# Shaping a nanobody against a DjlA-like domain

The target is a protein from Acidaminococcus, annotated as containing a co-chaperone DjlA N-terminal domain; the chain used here may be just one domain of it. Its binding site is mostly helical, mixing hydrophobic patches with acidic side chains and taking in both ends of the chain.

Target sequence: MYLRRLSQPAKEVFIDIAKYLCNADGIVDKREEKLLAAYGEELQMTISLDAPQKSLEALATNLNAATDRIQKRIVVFELMGLALVDGTYADEEKAFFKLLGEKLDLRPTFTERCEASIREYMAVQKEIDEVIFG

The binder is a 122-residue nanobody that starts as: QVQLQESGGGLVQAGGSLRLSCAASGNILRINAMGWYRQAPGKERELVAGIFRSGRTNYADSVKGRFTISRDNAKNTVYLQMNSLKPEDTAVYYCAVHAYTLGLSSGPELYWGQGTQVTVSS

A model of the two together, with the target as the first chain:
């Protein structure tokens, strides 16, 4: 439900950053296309894969202009959660989120707190698997 | 939206075998765990078998040694090999999947199939 709290401009920048993360190696596969389309449906937006990819600096500038402090936190949290759940959170992604947090003028420990909270949430969901299927 | 499609049910004589399949489709980011429940007429739905992300399996005592659960991660599919079937195995079998779809915003959800009938005659 956190994504539905974003303003429309903030939703647009969220999608742009998600596309940037999916296209980190210069290729967007069919799975990533389906994921982006699913976000578009959830946010009631049309997603264009044909638009030129923006630089990290441009993305951060756009996000700063489009969001308040709470929305900045939501965007970083949701994108980091996506990477951790998807299994694509490695040292490169950790450095990306730290740099993004700095460009958004978020507290230096914010990305570390997000990661720790998301990992704890996922651990609880793993215990819930034992309740359902154990 | 996640959709689960069960197949492989039917009528079989006691001592026979069936293989159930459940294919998960839609915007699935990650499957945590999956399994099979069954419901006989007038009974509560009960766990038959589960398979975790680690590959660990769990079975109801009544099916242990006769049923084998497995998964194909490439196809997002779970299978139940049912051997040495007994009349008391007669039930509707439901696939269940606990999965993430859109990261943390929607959380992981528990999805159910529509069920497939298994009938074991004496």
């Amino acid at each position: 439900m956190y994504l539905r709290r974003l303003s429309q401009p903030a939703k647009e920048v969220f999608i742009d950053i998600a596309k940037y993360l999916c296209n980190a190696d210069g290729i967007v596969d069919k799975r990533e296309e389906k994921l982006l389309a699913a976000y578009g449906e959830e946010l009631q937006m049309t997603i264009s894969l044909d638009a030129p990819q923006k630089s990290l600096e441009a993305l951060a500038t756009n996000l700063n202009a489009a969001t308040d402090r709470i929305q900045k936190r939501i965007v970083v949290f949701e994108l980091m959660g996506l990477a951790l759940v998807d299994g694509t959170y490695a040292d490169e992604e950790k450095a990306f989120f730290k740099l993004l947090g700095e460009k958004l003028d978020l507290r230096p420990t914010f990305t570390e707190r997000c990661e720790a909270s998301i990992r704890e949430y996922m651990a609880v969901q793993k215990e819930i698997d034992e309740v359902i299927f154990g | 939206q996640v959709q689960l499609q069960e197949s492989g049910g039917g009528l079989v004589q006691a001592g026979g075998s069936l293989r159930l399949s459940c294919a998960a489709s839609g915007n699935i980011l990650r499957i945590n765990a999956m399994g099979w429940y069954r419901q006989a007429p007038g009974k509560e739905r009960e766990l038959v078998a589960g398979i975790f992300r680690s590959g660990r399996t769990n079975y109801a005592d009544s099916v242990k040694g006769r049923f084998t659960i497995s998964r194909d991660n490439a196809k997002n599919t779970v299978y139940l090999q049912m051997n040495s079937l007994k009349p008391e195995d007669t039930a509707v079998y439901y696939c269940a999947v606990h999965a993430y779809t859109l990261g943390l915003s929607s959380g992981p959800e528990l999805y159910w199939g529509q069920g497939t009938q298994v009938t074991v005659s004496s």

Residues are numbered sequentially along each chain, without an antibody numbering scheme. Nothing here was tested in the lab: the structures and all effects on binding are model predictions. In each round, a script makes substitutions in the nanobody, and the result is compared with the incumbent, the best design so far.

## 1. What does L29F/N32L do to CDR1?

The binder's L29 rests against target L82, V85 and D86, with a backbone hydrogen bond to R31, while its N32 hydrogen-bonds to target D129. The variant is a much poorer predicted binder and cannot be placed reliably on the target. Phenylalanine may be too bulky, and leucine cannot replace the asparagine's hydrogen bond, but either could be responsible.

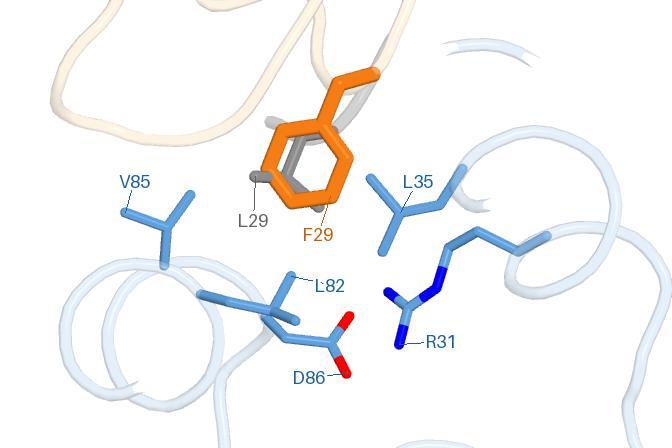
L29F near target R31, L82, V85 and D86, with the old side chain gray, the new one orange and target residues blue. These views use one predicted model apiece and draw its polar contacts as dashes; the description keeps to bonds found in a majority of the models.

## 2. How does CDR3 take V97I/L104N?

Binder V97 only grazes target F133, whereas L104 nestles among target F77, G81, I118 and Y121. The pair is predicted to be deleterious. I97 remains peripheral, but N104 leaves the hydrophobic patch and merely brushes target M1, and other contacts shift. A polar amide in a greasy site is the likelier cause, though it is not tested alone.

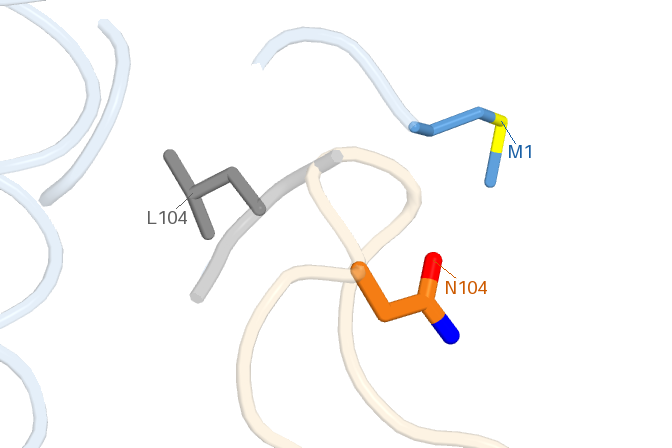
L104N near target M1, with the old binder laid onto the new pose.

## 3. What about the charges in N32D/R56K?

N32 in CDR1 hydrogen-bonds to target D129, and R56 in CDR2 forms a salt bridge with target E130. Together the substitutions give a far poorer predicted binder, with no dependable pose. Aspartate would put a negative charge beside D129, a plausible source of repulsion. Lysine keeps arginine's charge but has a different reach, so it may contribute too.

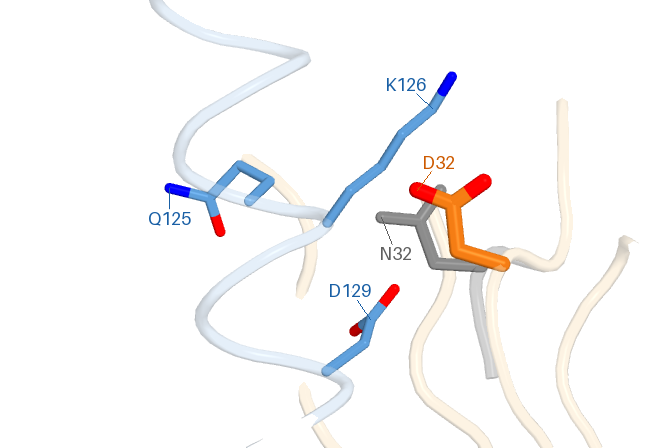
N32D with target Q125, K126 and D129.

## 4. Can Y100I/P108Y relocate an aromatic ring?

In CDR3, Y100 touches target V85 and Q125, and P108 lies against target Y121 and Q125. The exchange is predicted to be neutral, so the incumbent stays. I100 keeps the same partners, while Y108 makes a backbone hydrogen bond to target Y121, contacts Q125 and I128, and hydrogen-bonds to D129. Binder N32 loses its own bond to D129, so gains and losses may cancel.

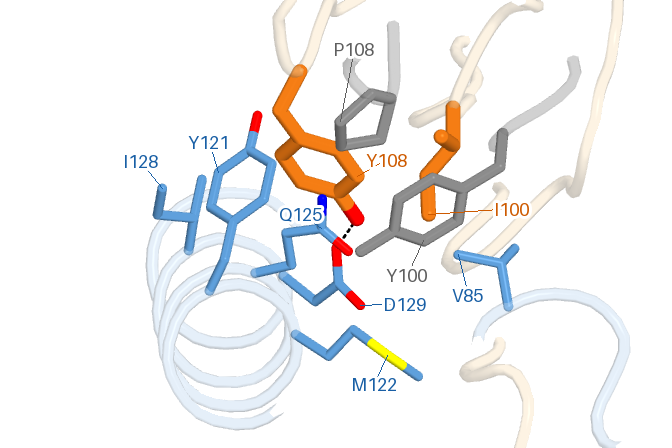
P108Y and Y100I with target V85, Y121, Q125, I128 and D129.

## 5. How does H98R fare?

H98, in CDR3, contacts target I128 and hydrogen-bonds to D129. Arginine here makes a better predicted binder, and H98R is carried forward.

R98 keeps the I128 contact, forms a salt bridge with D129, and hydrogen-bonds to both the side chain and backbone of target Q125. Its length and dependable positive charge probably suit this acidic helix better than histidine does, outweighing the lost contact between binder L110 and target I132.

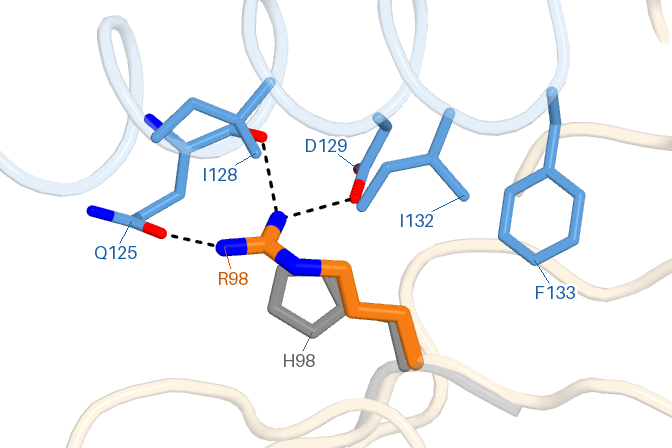
H98R with target Q125, I128 and D129.

## 6. Is there room for G50D/S105N?

G50 in CDR2 sits at the edge of target F133. In the incumbent, S105 in CDR3 touches target Y2 and hydrogen-bonds to its backbone and to E78. This combination is predicted to be strongly deleterious, and no convincing complex emerges. Aspartate may crowd a charge against the F133 ring, or asparagine may disrupt the serine's bonding geometry.

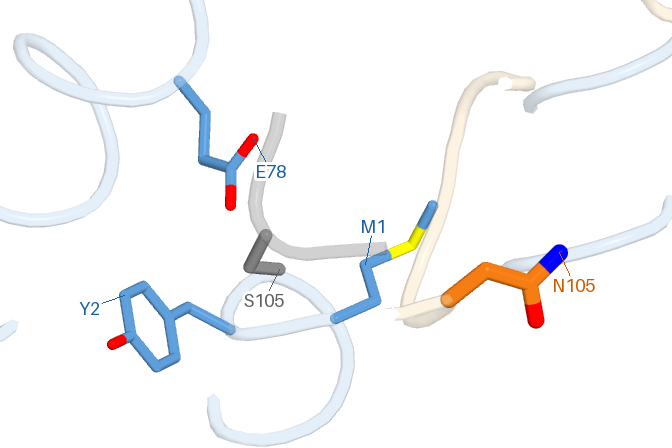
S105N near target M1, Y2 and E78, with the variant laid onto the earlier design's pose.

## 7. What follows from R98S/Y100Q?

Binder R98 engages target Q125, I128 and D129, and Y100 now leans on target V85 and Y121. Predicted binding is far poorer, with the pose left uncertain. Serine lacks arginine's reach and charge, and glutamine offers less hydrophobic surface than tyrosine. Either loss could matter.

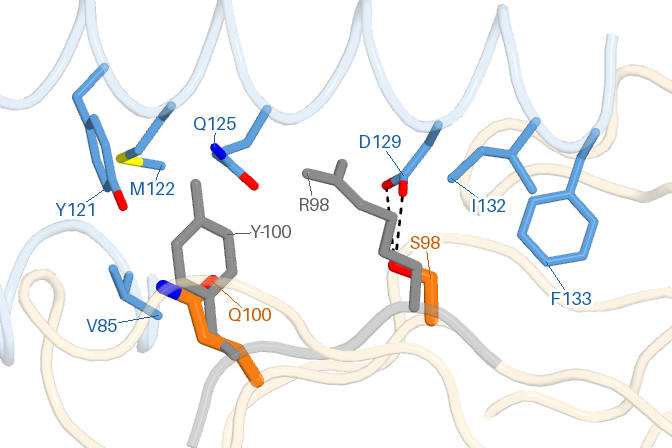
R98S and Y100Q with target V85, Y121, Q125 and D129.

## 8. Does the hydroxyl removed by Y100F matter?

Binder Y100 lies against target V85 and Y121. Removing its hydroxyl is predicted to be neutral, and the substitution is not kept. F100 has the same partners, and binder L110 picks up target F133. Hydrophobic contact seems to be what this position supplies, consistent with the isoleucine in round 4.

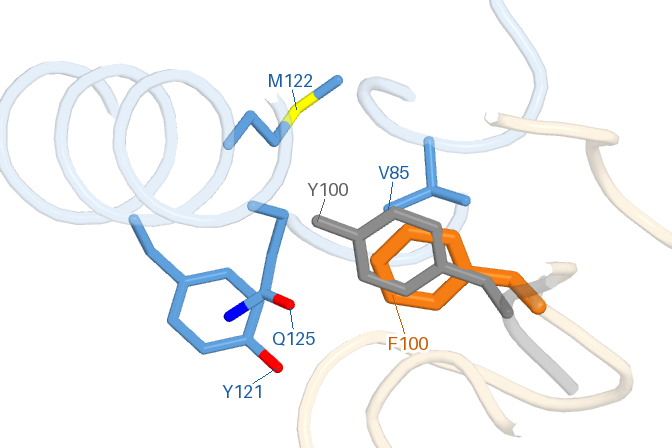
Y100F with target V85, Y121, M122 and Q125.

## 9. Can A33H/R98A redistribute the bulk?

A33 in CDR1 fits against target D129 and F133, and R98 also engages D129, along with Q125 and I128. The result is a much poorer predicted binder whose placement is unresolved. Alanine cannot make arginine's salt bridge, and histidine may overfill the space at position 33. This round cannot separate the two.

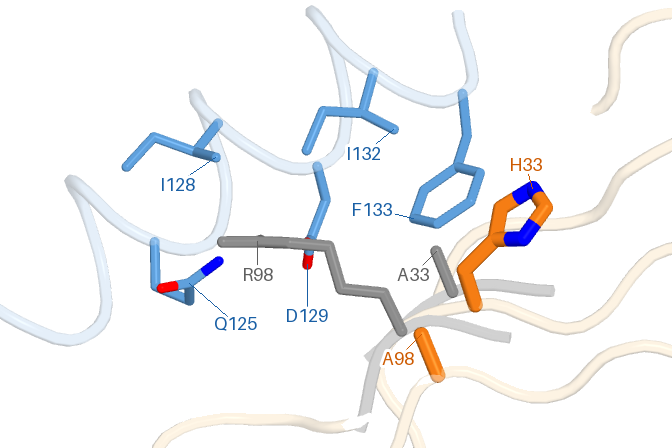
R98A and A33H with target Q125, I128, D129 and F133.

## 10. What comes of Y100F/L104I?

Binder Y100 contacts target V85 and Y121. L104 sits among target F77, G81, I118 and Y121, with a backbone hydrogen bond to E78. The pair is predicted to be beneficial, and both substitutions join H98R in the incumbent.

F100 keeps its partners, and binder L110 again meets target F133. I104 retains the hydrophobic patch and rests against E78 in place of the hydrogen bond. Since Y100F alone was neutral, the gain probably comes from L104I, alone or in concert with it. Isoleucine's branching may fit better, although the contacts change too little to say.

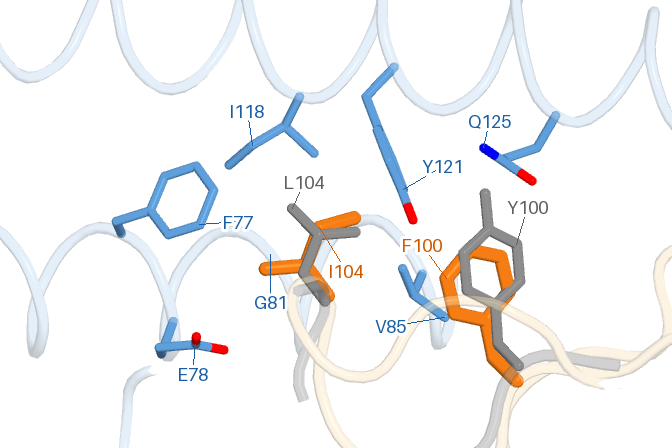
L104I and Y100F with target F77, E78, G81, V85, I118 and Y121.

## 11. Does S106A register?

S106, in CDR3, only skims target M1. Alanine is predicted to be neutral and is not adopted. It skims M1 too, suggesting that the serine hydroxyl contributes little.

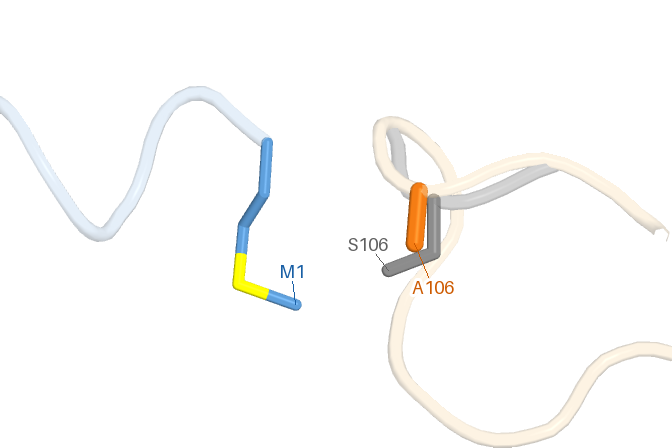
S106A beside target M1.

## 12. What does shortening a side chain with N58S do?

N58 in CDR2 hydrogen-bonds to the backbone of target F133 and G134 and touches G134. The variant is neither a better nor a poorer predicted binder, so the incumbent stands. S58 keeps the F133 bond and the G134 contact. The lost bond to G134 appears dispensable, perhaps because the chain end is exposed and mobile.

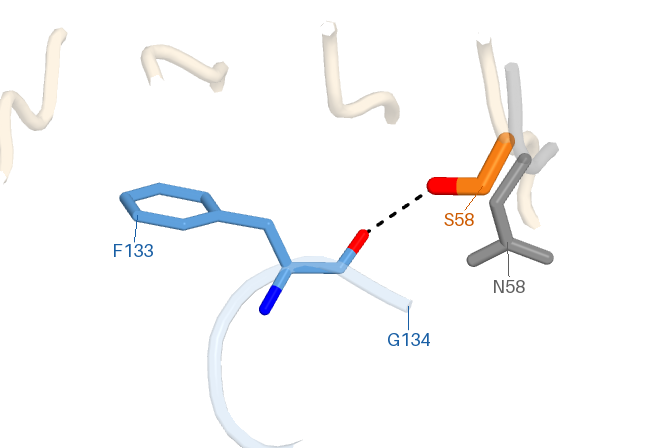
N58S with target F133 and G134.

## 13. How does the isomer swap L102I play out?

L102, in CDR3, touches target M1, A38, Y39 and E42. With isoleucine, the nanobody is a poorer predicted binder. I102 keeps the other partners but loses M1, and binder L110 loses target F133, although I104 gains a backbone bond to target E78. Branching nearer the backbone may shorten the side chain's reach and nudge the loop. The swap that seemed to help at 104 does not transfer here.

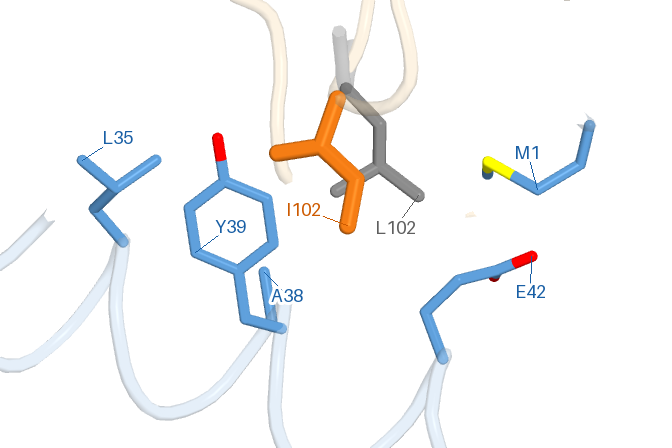
L102I with target M1, A38, Y39 and E42.

## 14. What happens when N58S/S106A are combined?

Binder N58 bonds to the backbone of target F133 and G134, while S106 has only a glancing contact with target M1. Like each substitution alone, the pair is predicted to be neutral and is left behind. S58 retains the F133 bond and A106 stays marginal, with no sign that they interact.

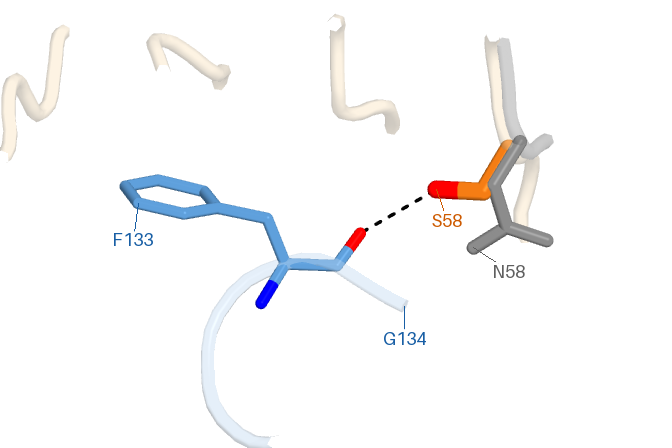
N58S with target F133 and G134.

## 15. Does the site accommodate S105M?

Binder S105 hydrogen-bonds to target E78 and the backbone of Y2. Methionine is predicted to be deleterious. M105 touches target Y2 and F77 but makes neither bond. Its neighbour I104 also slides away from target F77, I118 and Y121 toward L82 and V85. The small serine probably both anchors the loop and leaves room for I104 to settle.

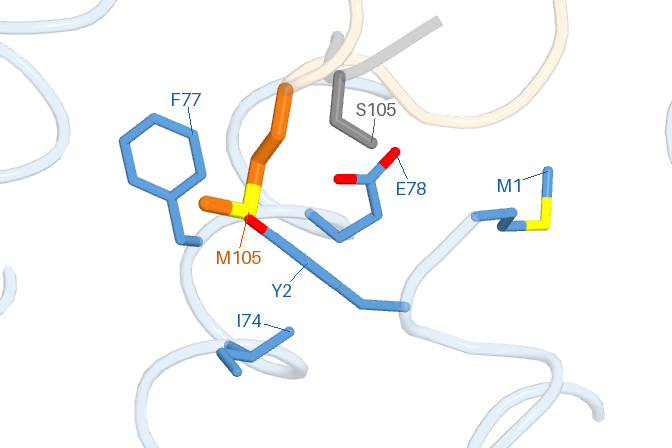
S105M with target Y2, F77 and E78.

## 16. What do the glutamines of S105Q/L110Q bring?

In CDR3, S105 bonds to target Y2 and E78, and L110 rests against target F133. This is a far poorer predicted binder, lacking a trustworthy pose. Glutamine can hydrogen-bond but may be too long for position 105, and it is a polar partner for the F133 ring at 110. Their separate effects are unknown.

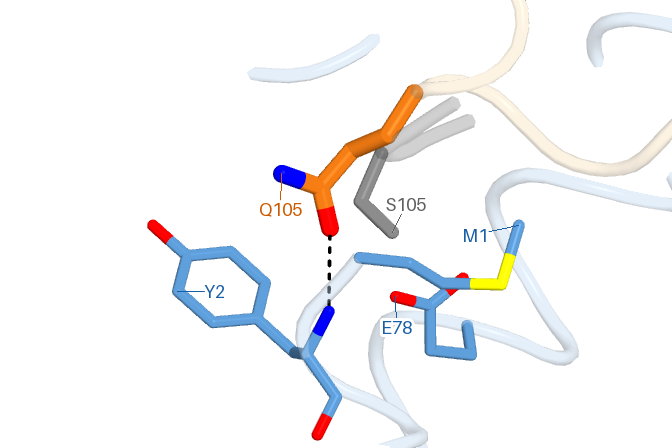
S105Q with target M1, Y2 and E78.

## 17. Does the charge reversal E109K matter?

E109, in CDR3, has no lasting contact with the target. Lysine is predicted to be neutral, leaving the incumbent in place. K109 likewise finds no partner, though binder I104 adds a contact with target V85. Positive charge apparently does little here without an acidic group to pair with.

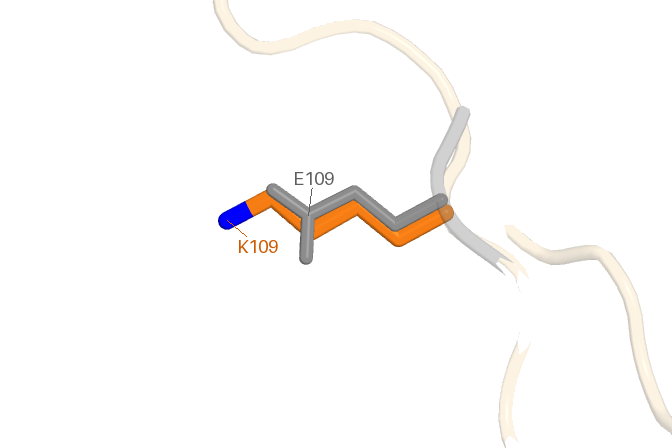
E109K, with no target residue close enough to be drawn.

## 18. How does R98L compare?

Binder R98 contacts target I128, hydrogen-bonds to Q125 and forms a salt bridge with D129. Leucine is predicted to be strongly deleterious, and the model cannot settle on a pose. It could offer I128 a hydrophobic surface, but has no polar group for Q125 or D129. This lone substitution suggests that losing those interactions also hurt in rounds 7 and 9.

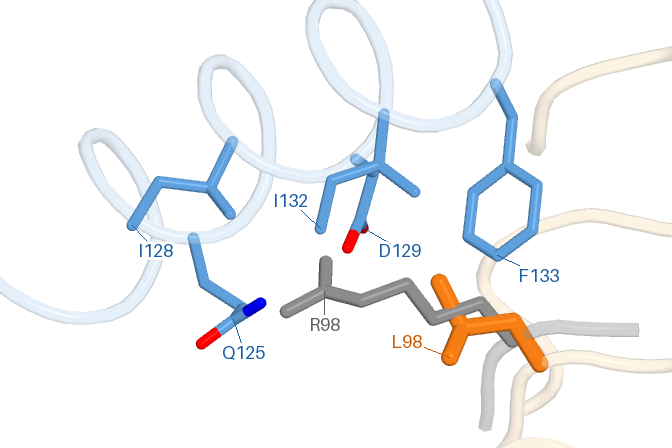
R98L with target Q125, I128 and D129.

## What does this target want?

The best design is H98R/Y100F/L104I, from round 10. It is a far better predicted binder than the starting nanobody, though its modelled interface is only moderately confident.

Final sequence: QVQLQESGGGLVQAGGSLRLSCAASGNILRINAMGWYRQAPGKERELVAGIFRSGRTNYADSVKGRFTISRDNAKNTVYLQMNSLKPEDTAVYYCAVRAFTLGISSGPELYWGQGTQVTVSS

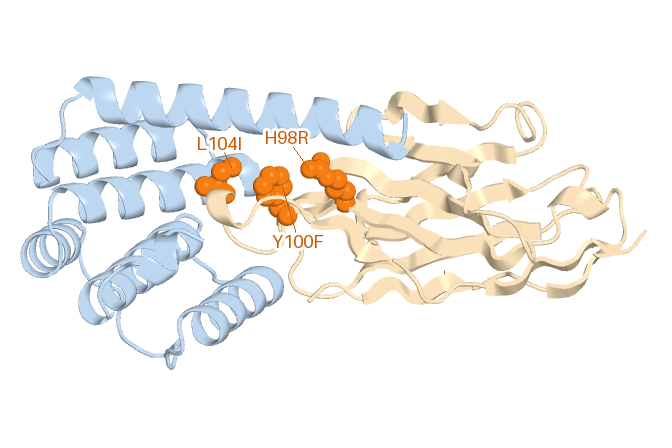
The final complex, with the target pale blue, the binder pale orange and the side chains that differ from the start as orange spheres.

The predictions favor a long, positively charged side chain at binder position 98, where arginine reaches target Q125 and D129. Histidine serves less well, and every variant with serine, alanine or leucine there fares far worse.

They also favor carefully shaped hydrophobic residues along CDR3: isoleucine at 104 for target F77, G81, I118 and Y121, leucine at 102 for M1, A38 and Y39, and a nonpolar surface at 100 for V85. Position 105 does best with serine, small and able to bond to target Y2 and E78.

The rest of the modelled interface includes binder L29 against target L82 and V85, N32 and R56 facing D129 and E130, and A33, Y37, L47, F52, A96 and L110 around F133. Substitutions in this group were tried only in pairs, so the case for each residue is less certain.

The predictions argue against losing the polar contacts at 98 or enlarging 105, and more tentatively against a polar residue at 104 or new acidic groups near target D129 and F133. Binder positions 58, 106 and 109 tolerate the substitutions tried, with no predicted gain.